Biochemist: The target is a restriction endonuclease from Slackia, possibly just one domain of it: MNDISIIAQGDGILGALSNGDERAPSVGMPFPTTIVLHEDIVVAGTTHIADLDRILENVEFPVQASFVRDPDNLHDKWAIKVMLGDRRIGFVPCDVNEVLARLMDGGKMITATVFEKEQLGRWTKLHMEVKLVD

The starting minibinder is: QSKYKIDQIDLPGGLVLVIATDKDGNTYSKIKFQSKGARRKYRRMKRYYRRNRKKMSAKKRSKMKVYLKLIAYAIPFDDDDQ

Predicted structure:
């Protein structure tokens, strides 16, 4: 039943979001909802980060990372940089980044937790969980 | 009541992200089904995923899981996991 709209009196904002001639659901509860979109994806392009070992030197996992849109990227208009503080550690893989980019472009909060590092020779493989927080 | 500027971003799976911006620049957004038939499409996709997930590539499974999670979020009272 999505009839919270019956109980929750429509306010203008929920009506507008529903294309509303009609009262939209109004959720009176202020709780953000967290949805895990990807349980485990690998940060792309880590081999191109010359200082990665220094960036990760004192990092304990799991660690929070942030996403920064890179819409002017000449190779991928959906590009999303993965940041640890102010340092880029790679990109969201291009095969899954379009939906995330569209959500971010629409103002949704997407967060990432890098939870594991694997060292495979020269390749530093970083595993992250990606969530929508709404 | 405040007036809002309304923008929309298309999402896969028949979803749309609707964005309202008030006069102070605050934004609010909601994921909803775009049109008639979205519930049928969701049920079809869910059934297809359930039947075929072991045969799908990891890439396709990942994409479909995201679509299904977003759709389930958009319809919190839809008990379609029966």
């Amino acid at each position: 039943m999505n009839d919270i709209s019956i109980i929750a009196q429509g306010d203008g904002i929920l009506g507008a979001l529903s294309n509303g001639d009609e009262r939209a659901p109004s959720v009176g509860m202020p709780f953000p909802t967290t949805i895990v979109l990807h349980e485990d994806i690998v940060v792309a392009g880590t081999t191109h980060i010359a200082d990665l070992d220094r960036i990760l030197e004192n990092v304990e996992f799991p660690v929070q990372a942030s996403f920064v849109r890179d819409p002017d990227n000449l190779h991928d208009k959906w590009a999303i940089k993965v940041m640890l503080g102010d340092r880029r550690i790679g990109f969201v893989p291009c095969d899954v980044n379009e939906v995330l980019a569209r959500l971010m472009d629409g103002g949704k909060m997407i967060t990432a937790t890098v939870f594991e590092k694997e060292q495979l020779g020269r390749w530093t493989k970083l595993h992250m969980e990606v969530k929508l927080v709404d | 009541q405040s007036k809002y500027k309304i923008d929309q971003i298309d999402l896969p799976g028949g979803l749309v992200l609707v964005i309202a911006t008030d006069k102070d620049g605050n934004t609010y957004s909601k994921i909803k089904f775009q049109s008639k038939g979205a519930r049928r499409k969701y049920r079809r996709m869910k059934r297809y995923y359930r039947r075929n997930r072991k045969k799908m590539s990891a890439k396709k499974r990942s994409k479909m899981k995201v679509y299904l999670k977003l759709i389930a979020y958009a319809i919190p009272f839809d008990d379609d996991d029966q």

All structures here are predicted, and effects on binding are computed from them rather than measured.

What do the binder edits Tyr73Val and Phe77Tyr do?

Structural biologist: They come out far behind in the prediction. Tyr73, in the binder's second helix, lies against target Thr33 and Ile35 and hydrogen-bonds to Asp134, which valine cannot do. Loop residue Phe77 has no stable contact. The variant cannot be placed reliably, so the cause is uncertain.

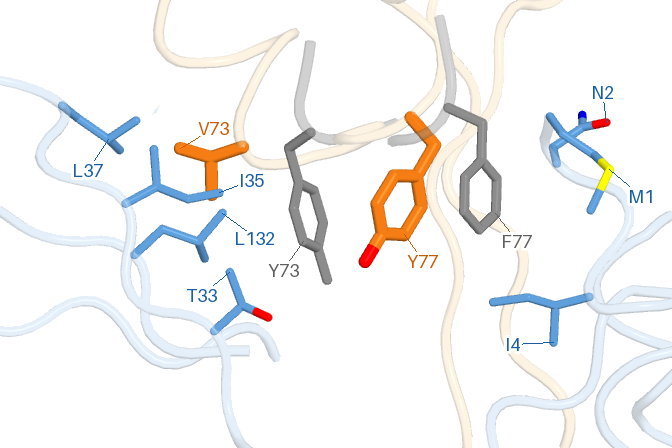
Tyr73Val and Phe77Tyr overlaid on the earlier pose near target Thr33 and Ile35, with old side chains gray, new ones orange and target residues blue. Here and below, any dashes link polar atoms that lie close in one sampled model; the discussion ignores those that don't recur across predictions.

Biochemist: What about Lys30Met with Lys59Tyr?

Structural biologist: That is expected to hurt. In the starting design, still the reference, third-strand Lys30 touches target Leu17 and hydrogen-bonds to Ser18, while second-helix Lys59 meets Asp95. Losing lysines beside polar partners may matter, but the new pose is unreliable.

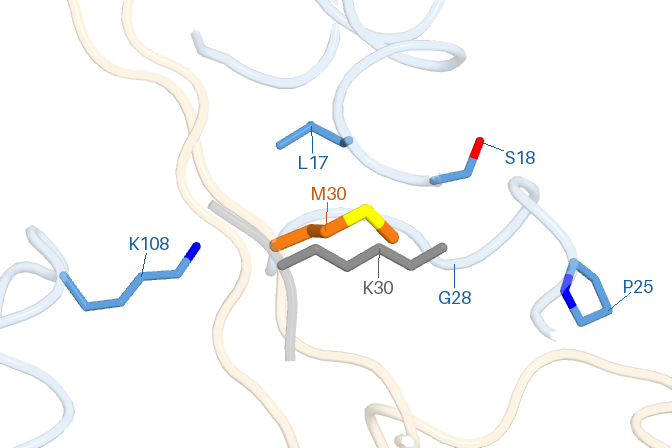
Lys30Met near target Leu17 and Ser18.

Biochemist: And Ser29Trp with Phe77Met?

Structural biologist: The prediction puts them far behind. Third-strand Ser29 hydrogen-bonds to target Lys108 through both backbone and side chain. Tryptophan might crowd that pairing, though no dependable pose emerges.

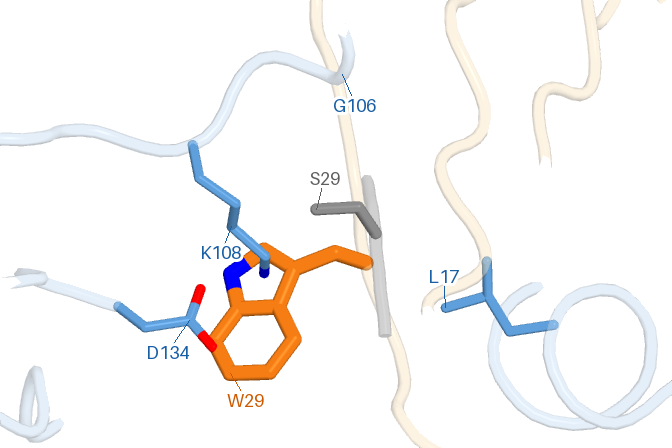
Ser29Trp overlaid on the earlier pose near target Gly106 and Lys108.

Biochemist: How do Leu11Glu and Leu70Tyr fare?

Structural biologist: They are expected to hurt badly, and the binding geometry becomes uncertain. First-strand Leu11 rests on target Arg102 and Leu103, and second-helix Leu70 on Leu37. Charge or polar bulk may suit these greasy contacts poorly.

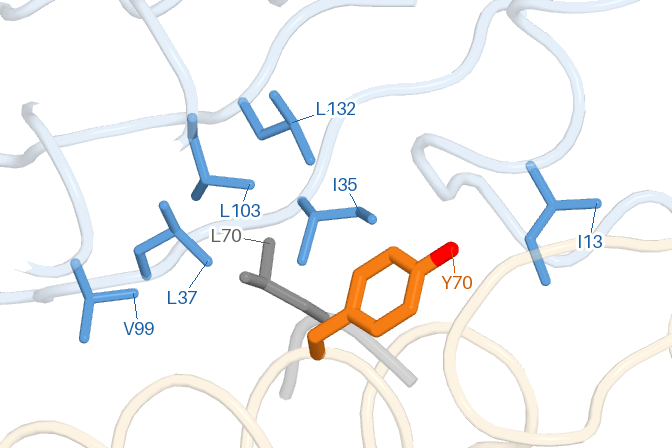
Leu70Tyr near target Leu37, Val99 and Leu103.

Biochemist: And Val18Ile with Lys63Phe?

Structural biologist: Far behind in the prediction, with no trustworthy placement. Second-strand Val18 touches target Leu17, and second-helix Lys63 only grazes Asp95. These modest contacts don't explain the loss.

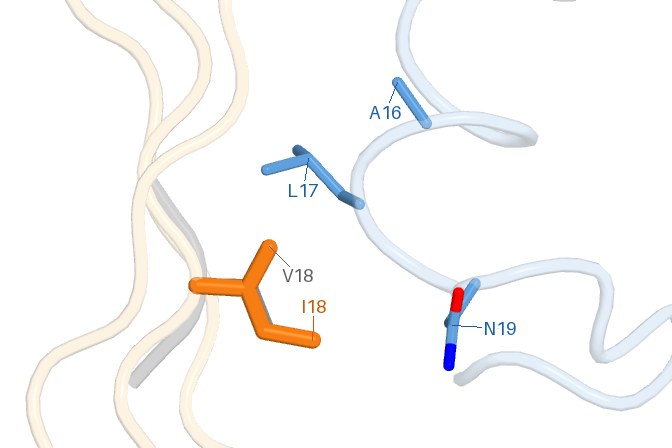
Val18Ile near target Ala16 and Leu17.

Biochemist: What happens with Leu70Ala and Phe77Trp?

Structural biologist: A large predicted setback. Alanine would give up much of Leu70's reach toward target Leu37, but the pose is undetermined and the loop edit could also contribute.

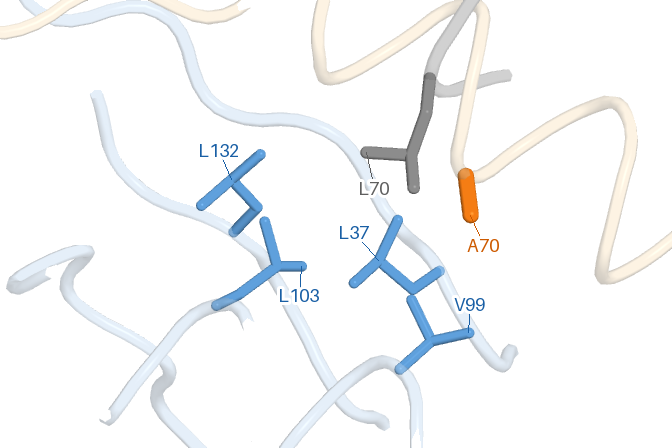
Leu70Ala overlaid on the earlier pose near target Leu37 and Leu103.

Biochemist: What about Val18Gln with Lys32Met?

Structural biologist: This pair comes out far ahead in the prediction and becomes the reference. Gln18 trades valine's contact with target Leu17 for Ile13, hydrogen-bonding to its backbone. Third-strand Met32 lies against target Gly12, where lysine only brushed Leu17 through Asn19. The pose shifts, bringing binder Tyr4, Ile6 and Lys30 onto target Leu17, Leu14 and Ile13 respectively. An amide satisfying exposed backbone and a flexible nonpolar chain covering glycine could both help.

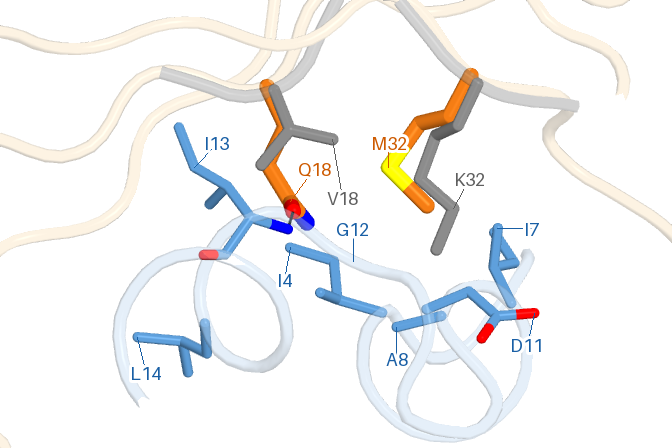
Val18Gln and Lys32Met near target Gly12 and Ile13, with the old binder overlaid on the new pose.

Biochemist: From there, what do Leu11Tyr and Lys36Leu do?

Structural biologist: They are expected to hurt. Tyr11 swaps packing against target Leu103 for a hydrogen bond to its backbone and contact with Arg102, while binder Pro12 loses Val99. In a binder loop, Leu36 gives up target Gln9 and scarcely reaches Ile7. The lost packing may outweigh the new bond.

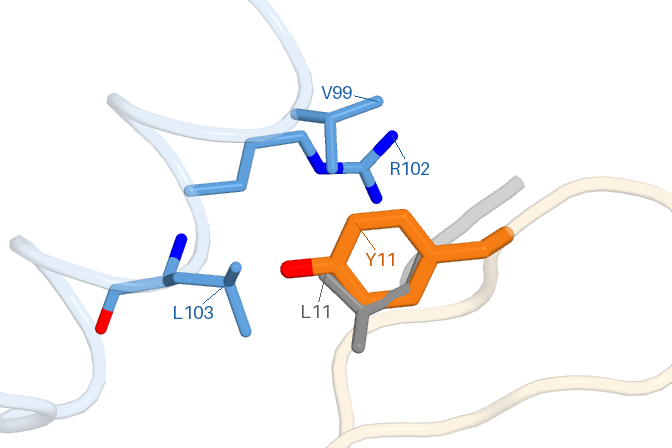
Leu11Tyr near target Val99, Arg102 and Leu103.

Biochemist: And Ser29Phe with Gln34Asn?

Structural biologist: They land far behind in the prediction, without a credible pose. Loop residue Gln34 has no lasting contact, so suspicion falls on again replacing Ser29, the partner of target Lys108, with a bulky ring.

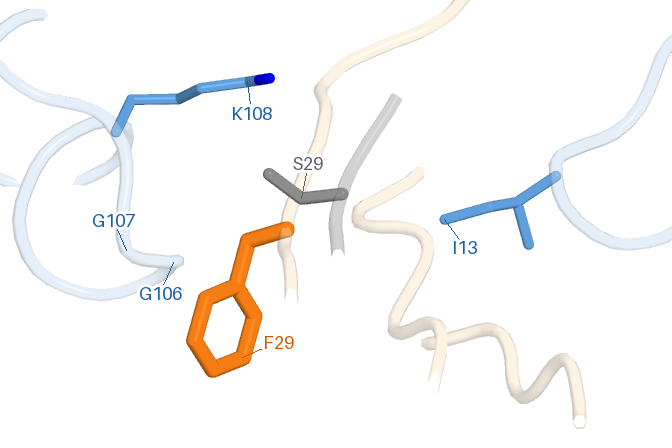
Ser29Phe overlaid on the earlier pose near target Gly106 and Lys108.

Biochemist: How about Lys3Gln and Tyr28His?

Structural biologist: The prediction is essentially unchanged, so the reference stays. Loop residue 3 loses its salt bridge to target Glu22, while third-strand His28 settles against Leu17, which tyrosine only skimmed. These effects may be minor or may cancel.

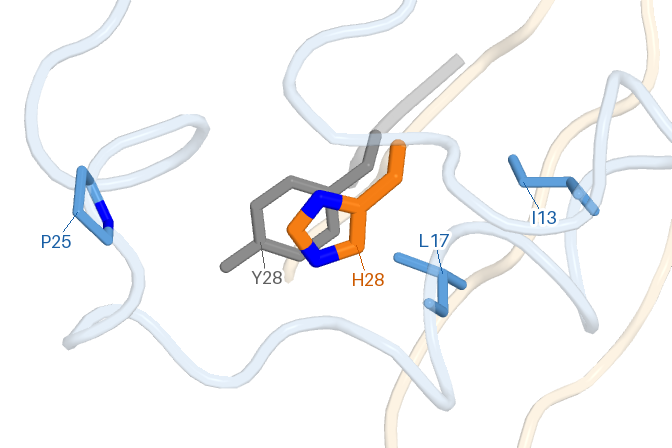
Tyr28His near target Ile13 and Leu17.

Biochemist: And Lys30Val with Lys59His?

Structural biologist: Those are expected to hurt a great deal. Val30 keeps target Ile13 but loses Gly12, and His59 still touches Asp95. The pose shifts, parting binder Ile31 from target Lys108, although binder Lys65 gains a salt bridge to Glu39. Lysine's length or charge may matter at either site.

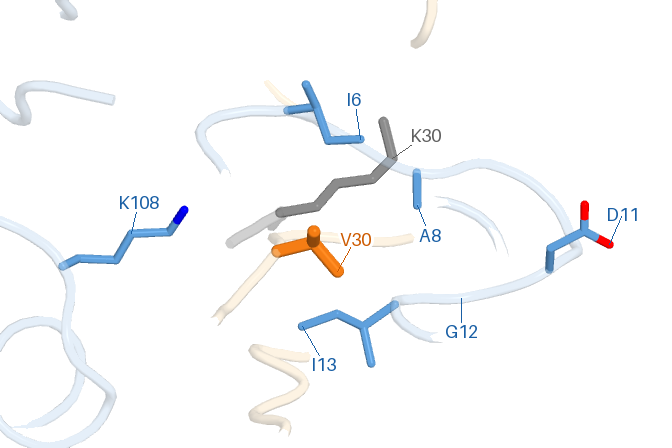
Lys30Val near target Gly12 and Ile13.

Biochemist: What comes of Phe33Lys and Gln34Asp?

Structural biologist: They fall far behind in the prediction, and the pose is unresolved. Neither third-strand Phe33 nor Gln34 consistently touches the target, so contacts offer no explanation.

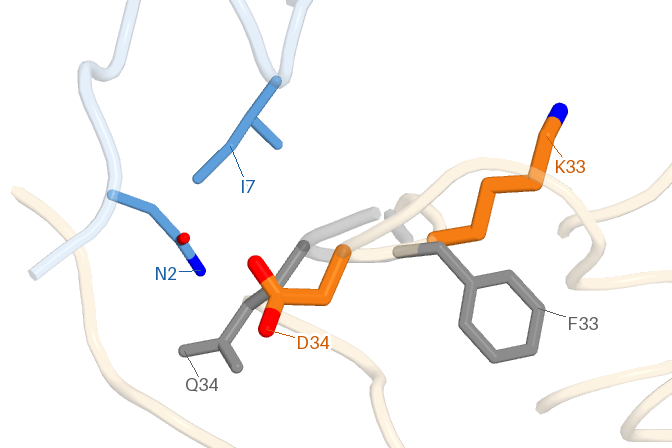
Phe33Lys and Gln34Asp overlaid on the earlier pose near target Asn2 and Ile7.

Biochemist: And Ser35Gly with Val66Met?

Structural biologist: These are expected to help, giving a new reference. Loop position 35 makes no firm contact either way. In the second helix, Met66 keeps valine's contacts with target Leu37 and His38 and adds Val99 and Leu100, plausibly filling hydrophobic space. Binder Leu11 meanwhile moves from target Leu103 to Arg102.

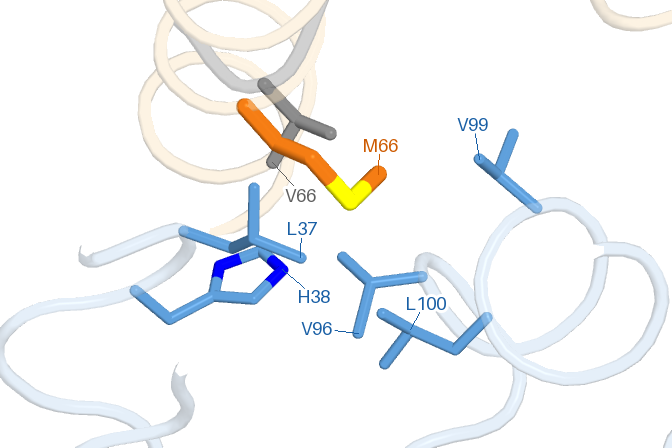
Val66Met near target Leu37, His38, Val99 and Leu100.

Biochemist: What about Ile19Asp and Ile31Glu?

Structural biologist: Far behind in the prediction, with no convincing pose. Second-strand Ile19 only brushes target Gly106, but third-strand Ile31 sits against Leu103 and Lys108. Burying acids could be costly, or could unsettle the binder's sheet.

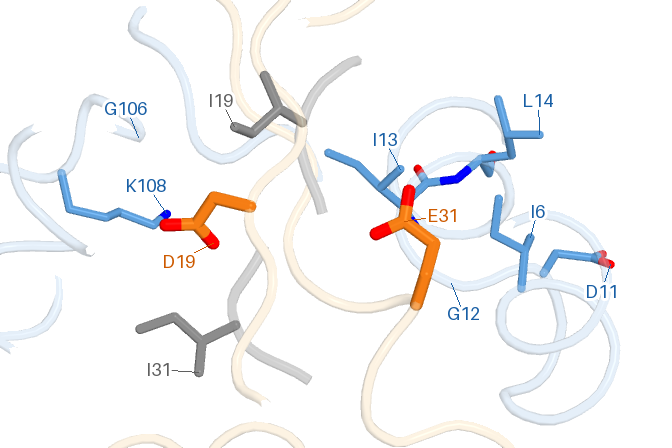
Ile19Asp and Ile31Glu overlaid on the earlier pose near target Gly106 and Lys108.

Biochemist: How do Lys36Ile and Ser62Asn compare?

Structural biologist: They come out level in the prediction and are not kept. Ile36 loses a faint contact with target Gln9. Second-helix Asn62 meets target Ile41, which serine hardly reached, but a polar amide may gain little there.

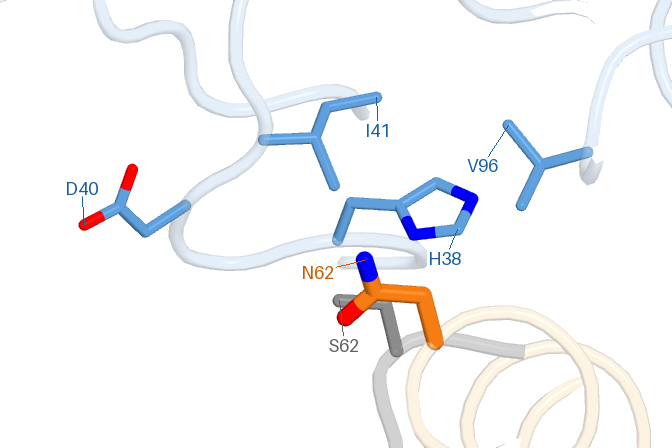
Ser62Asn near target His38 and Ile41.

Biochemist: And Asp10Gln with Met66Phe?

Structural biologist: The pair is expected to hurt considerably. First-strand Gln10 preserves the backbone hydrogen bond to target Arg102, and Phe66 keeps methionine's partners. Yet the pose shifts, and despite new salt bridges, binder Tyr4 and Ile6 leave the target helix carrying Leu14. The rigid ring may be responsible, though losing aspartate's charge beside Arg102 could count too.

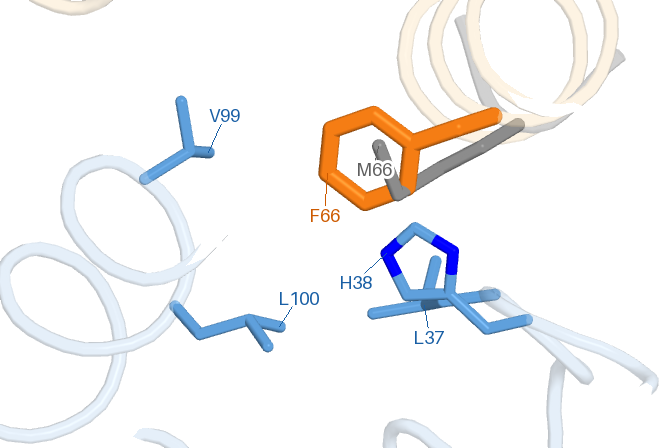
Met66Phe near target Leu37 and Val99, with the old binder overlaid on the new pose.

Biochemist: What about Met66Ala with Tyr73Val?

Structural biologist: The prediction hardly moves, and the reference stands. Ala66 loses target Val99 and Leu100, and Val73 retains only Ile35. Binder Ser62 gains a hydrogen bond to target His38, but the contacts don't really explain this tolerance. Neither large side chain seems indispensable here, which cautions against blaming Tyr73Val alone for the first round.

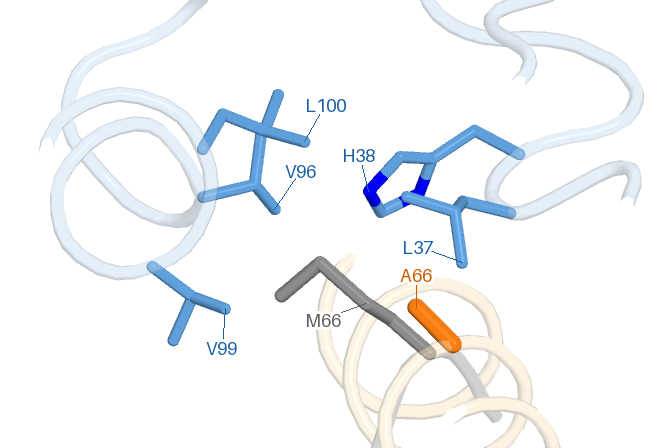
Met66Ala near target Leu37, Val99 and Leu100.

Biochemist: And Ile19Val with Ser62Leu?

Structural biologist: They come out ahead in the prediction and join the reference. Val19 still just grazes target Gly106, whereas Leu62 covers Ile41 and Val96, nonpolar surface that probably suits leucine better than serine or asparagine. Binder Ser29 gains a hydrogen bond to the target's Gly106 backbone and Lys59 a salt bridge to Asp95, though Met66 loses Leu100.

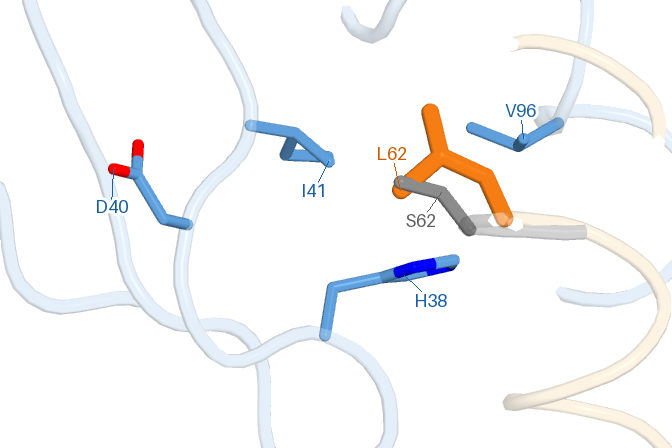
Ser62Leu near target Ile41 and Val96.

Biochemist: What do Lys23Asp and Lys30Gln do?

Structural biologist: They are expected to hurt. Loop position 23 stays away from the target, while Gln30 keeps contact with target Ile13 and adds a hydrogen bond to its backbone. The contacts don't explain the decline, though losing positive charge might.

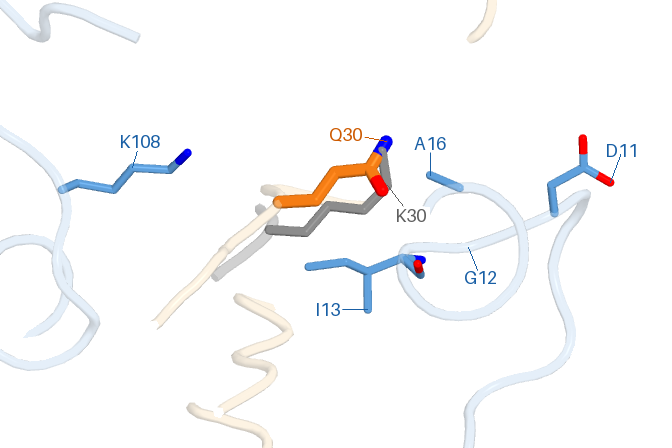
Lys30Gln near target Gly12 and Ile13.

Biochemist: Which design is best overall?

Structural biologist: The one carrying Val18Gln, Lys32Met, Ser35Gly, Val66Met, Ile19Val and Ser62Leu. It comes out far ahead of the start, with a confidently predicted interface: QSKYKIDQIDLPGGLVLQVATDKDGNTYSKIMFQGKGARRKYRRMKRYYRRNRKKMSAKKRLKMKMYLKLIAYAIPFDDDDQ

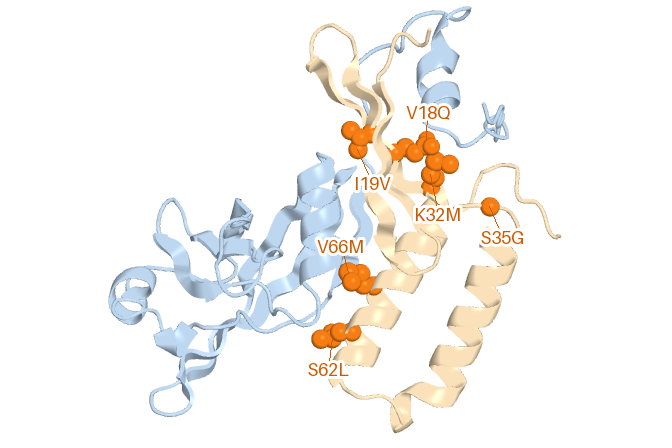
The final complex, with the target pale blue, the binder pale orange and side chains that differ from the start as orange spheres.

Biochemist: So what does this target want from a binder?

Structural biologist: The predictions favor a sheet and a helix gripping neighboring surfaces. On the sheet, they favor Gln18 bonding to the target's Ile13 backbone, Met32 over Gly12, small polar Ser29 beside Gly106 and Lys108, and nonpolar Leu11 and Ile31 against Leu103. On the helix, they favor Leu62, Met66 and Leu70 covering target Leu37, Ile41, Val96 and Val99, with Lys59 facing Asp95. Binder Tyr73 also contacts the target, but it and Met66 can be shortened together at little predicted cost.

They disfavor aromatic rings at binder positions 29 and 66, acids at 11, 19 and 31, and replacing Lys30, Lys59 or Leu70. Because every edit comes paired with another, each single-residue preference remains an inference.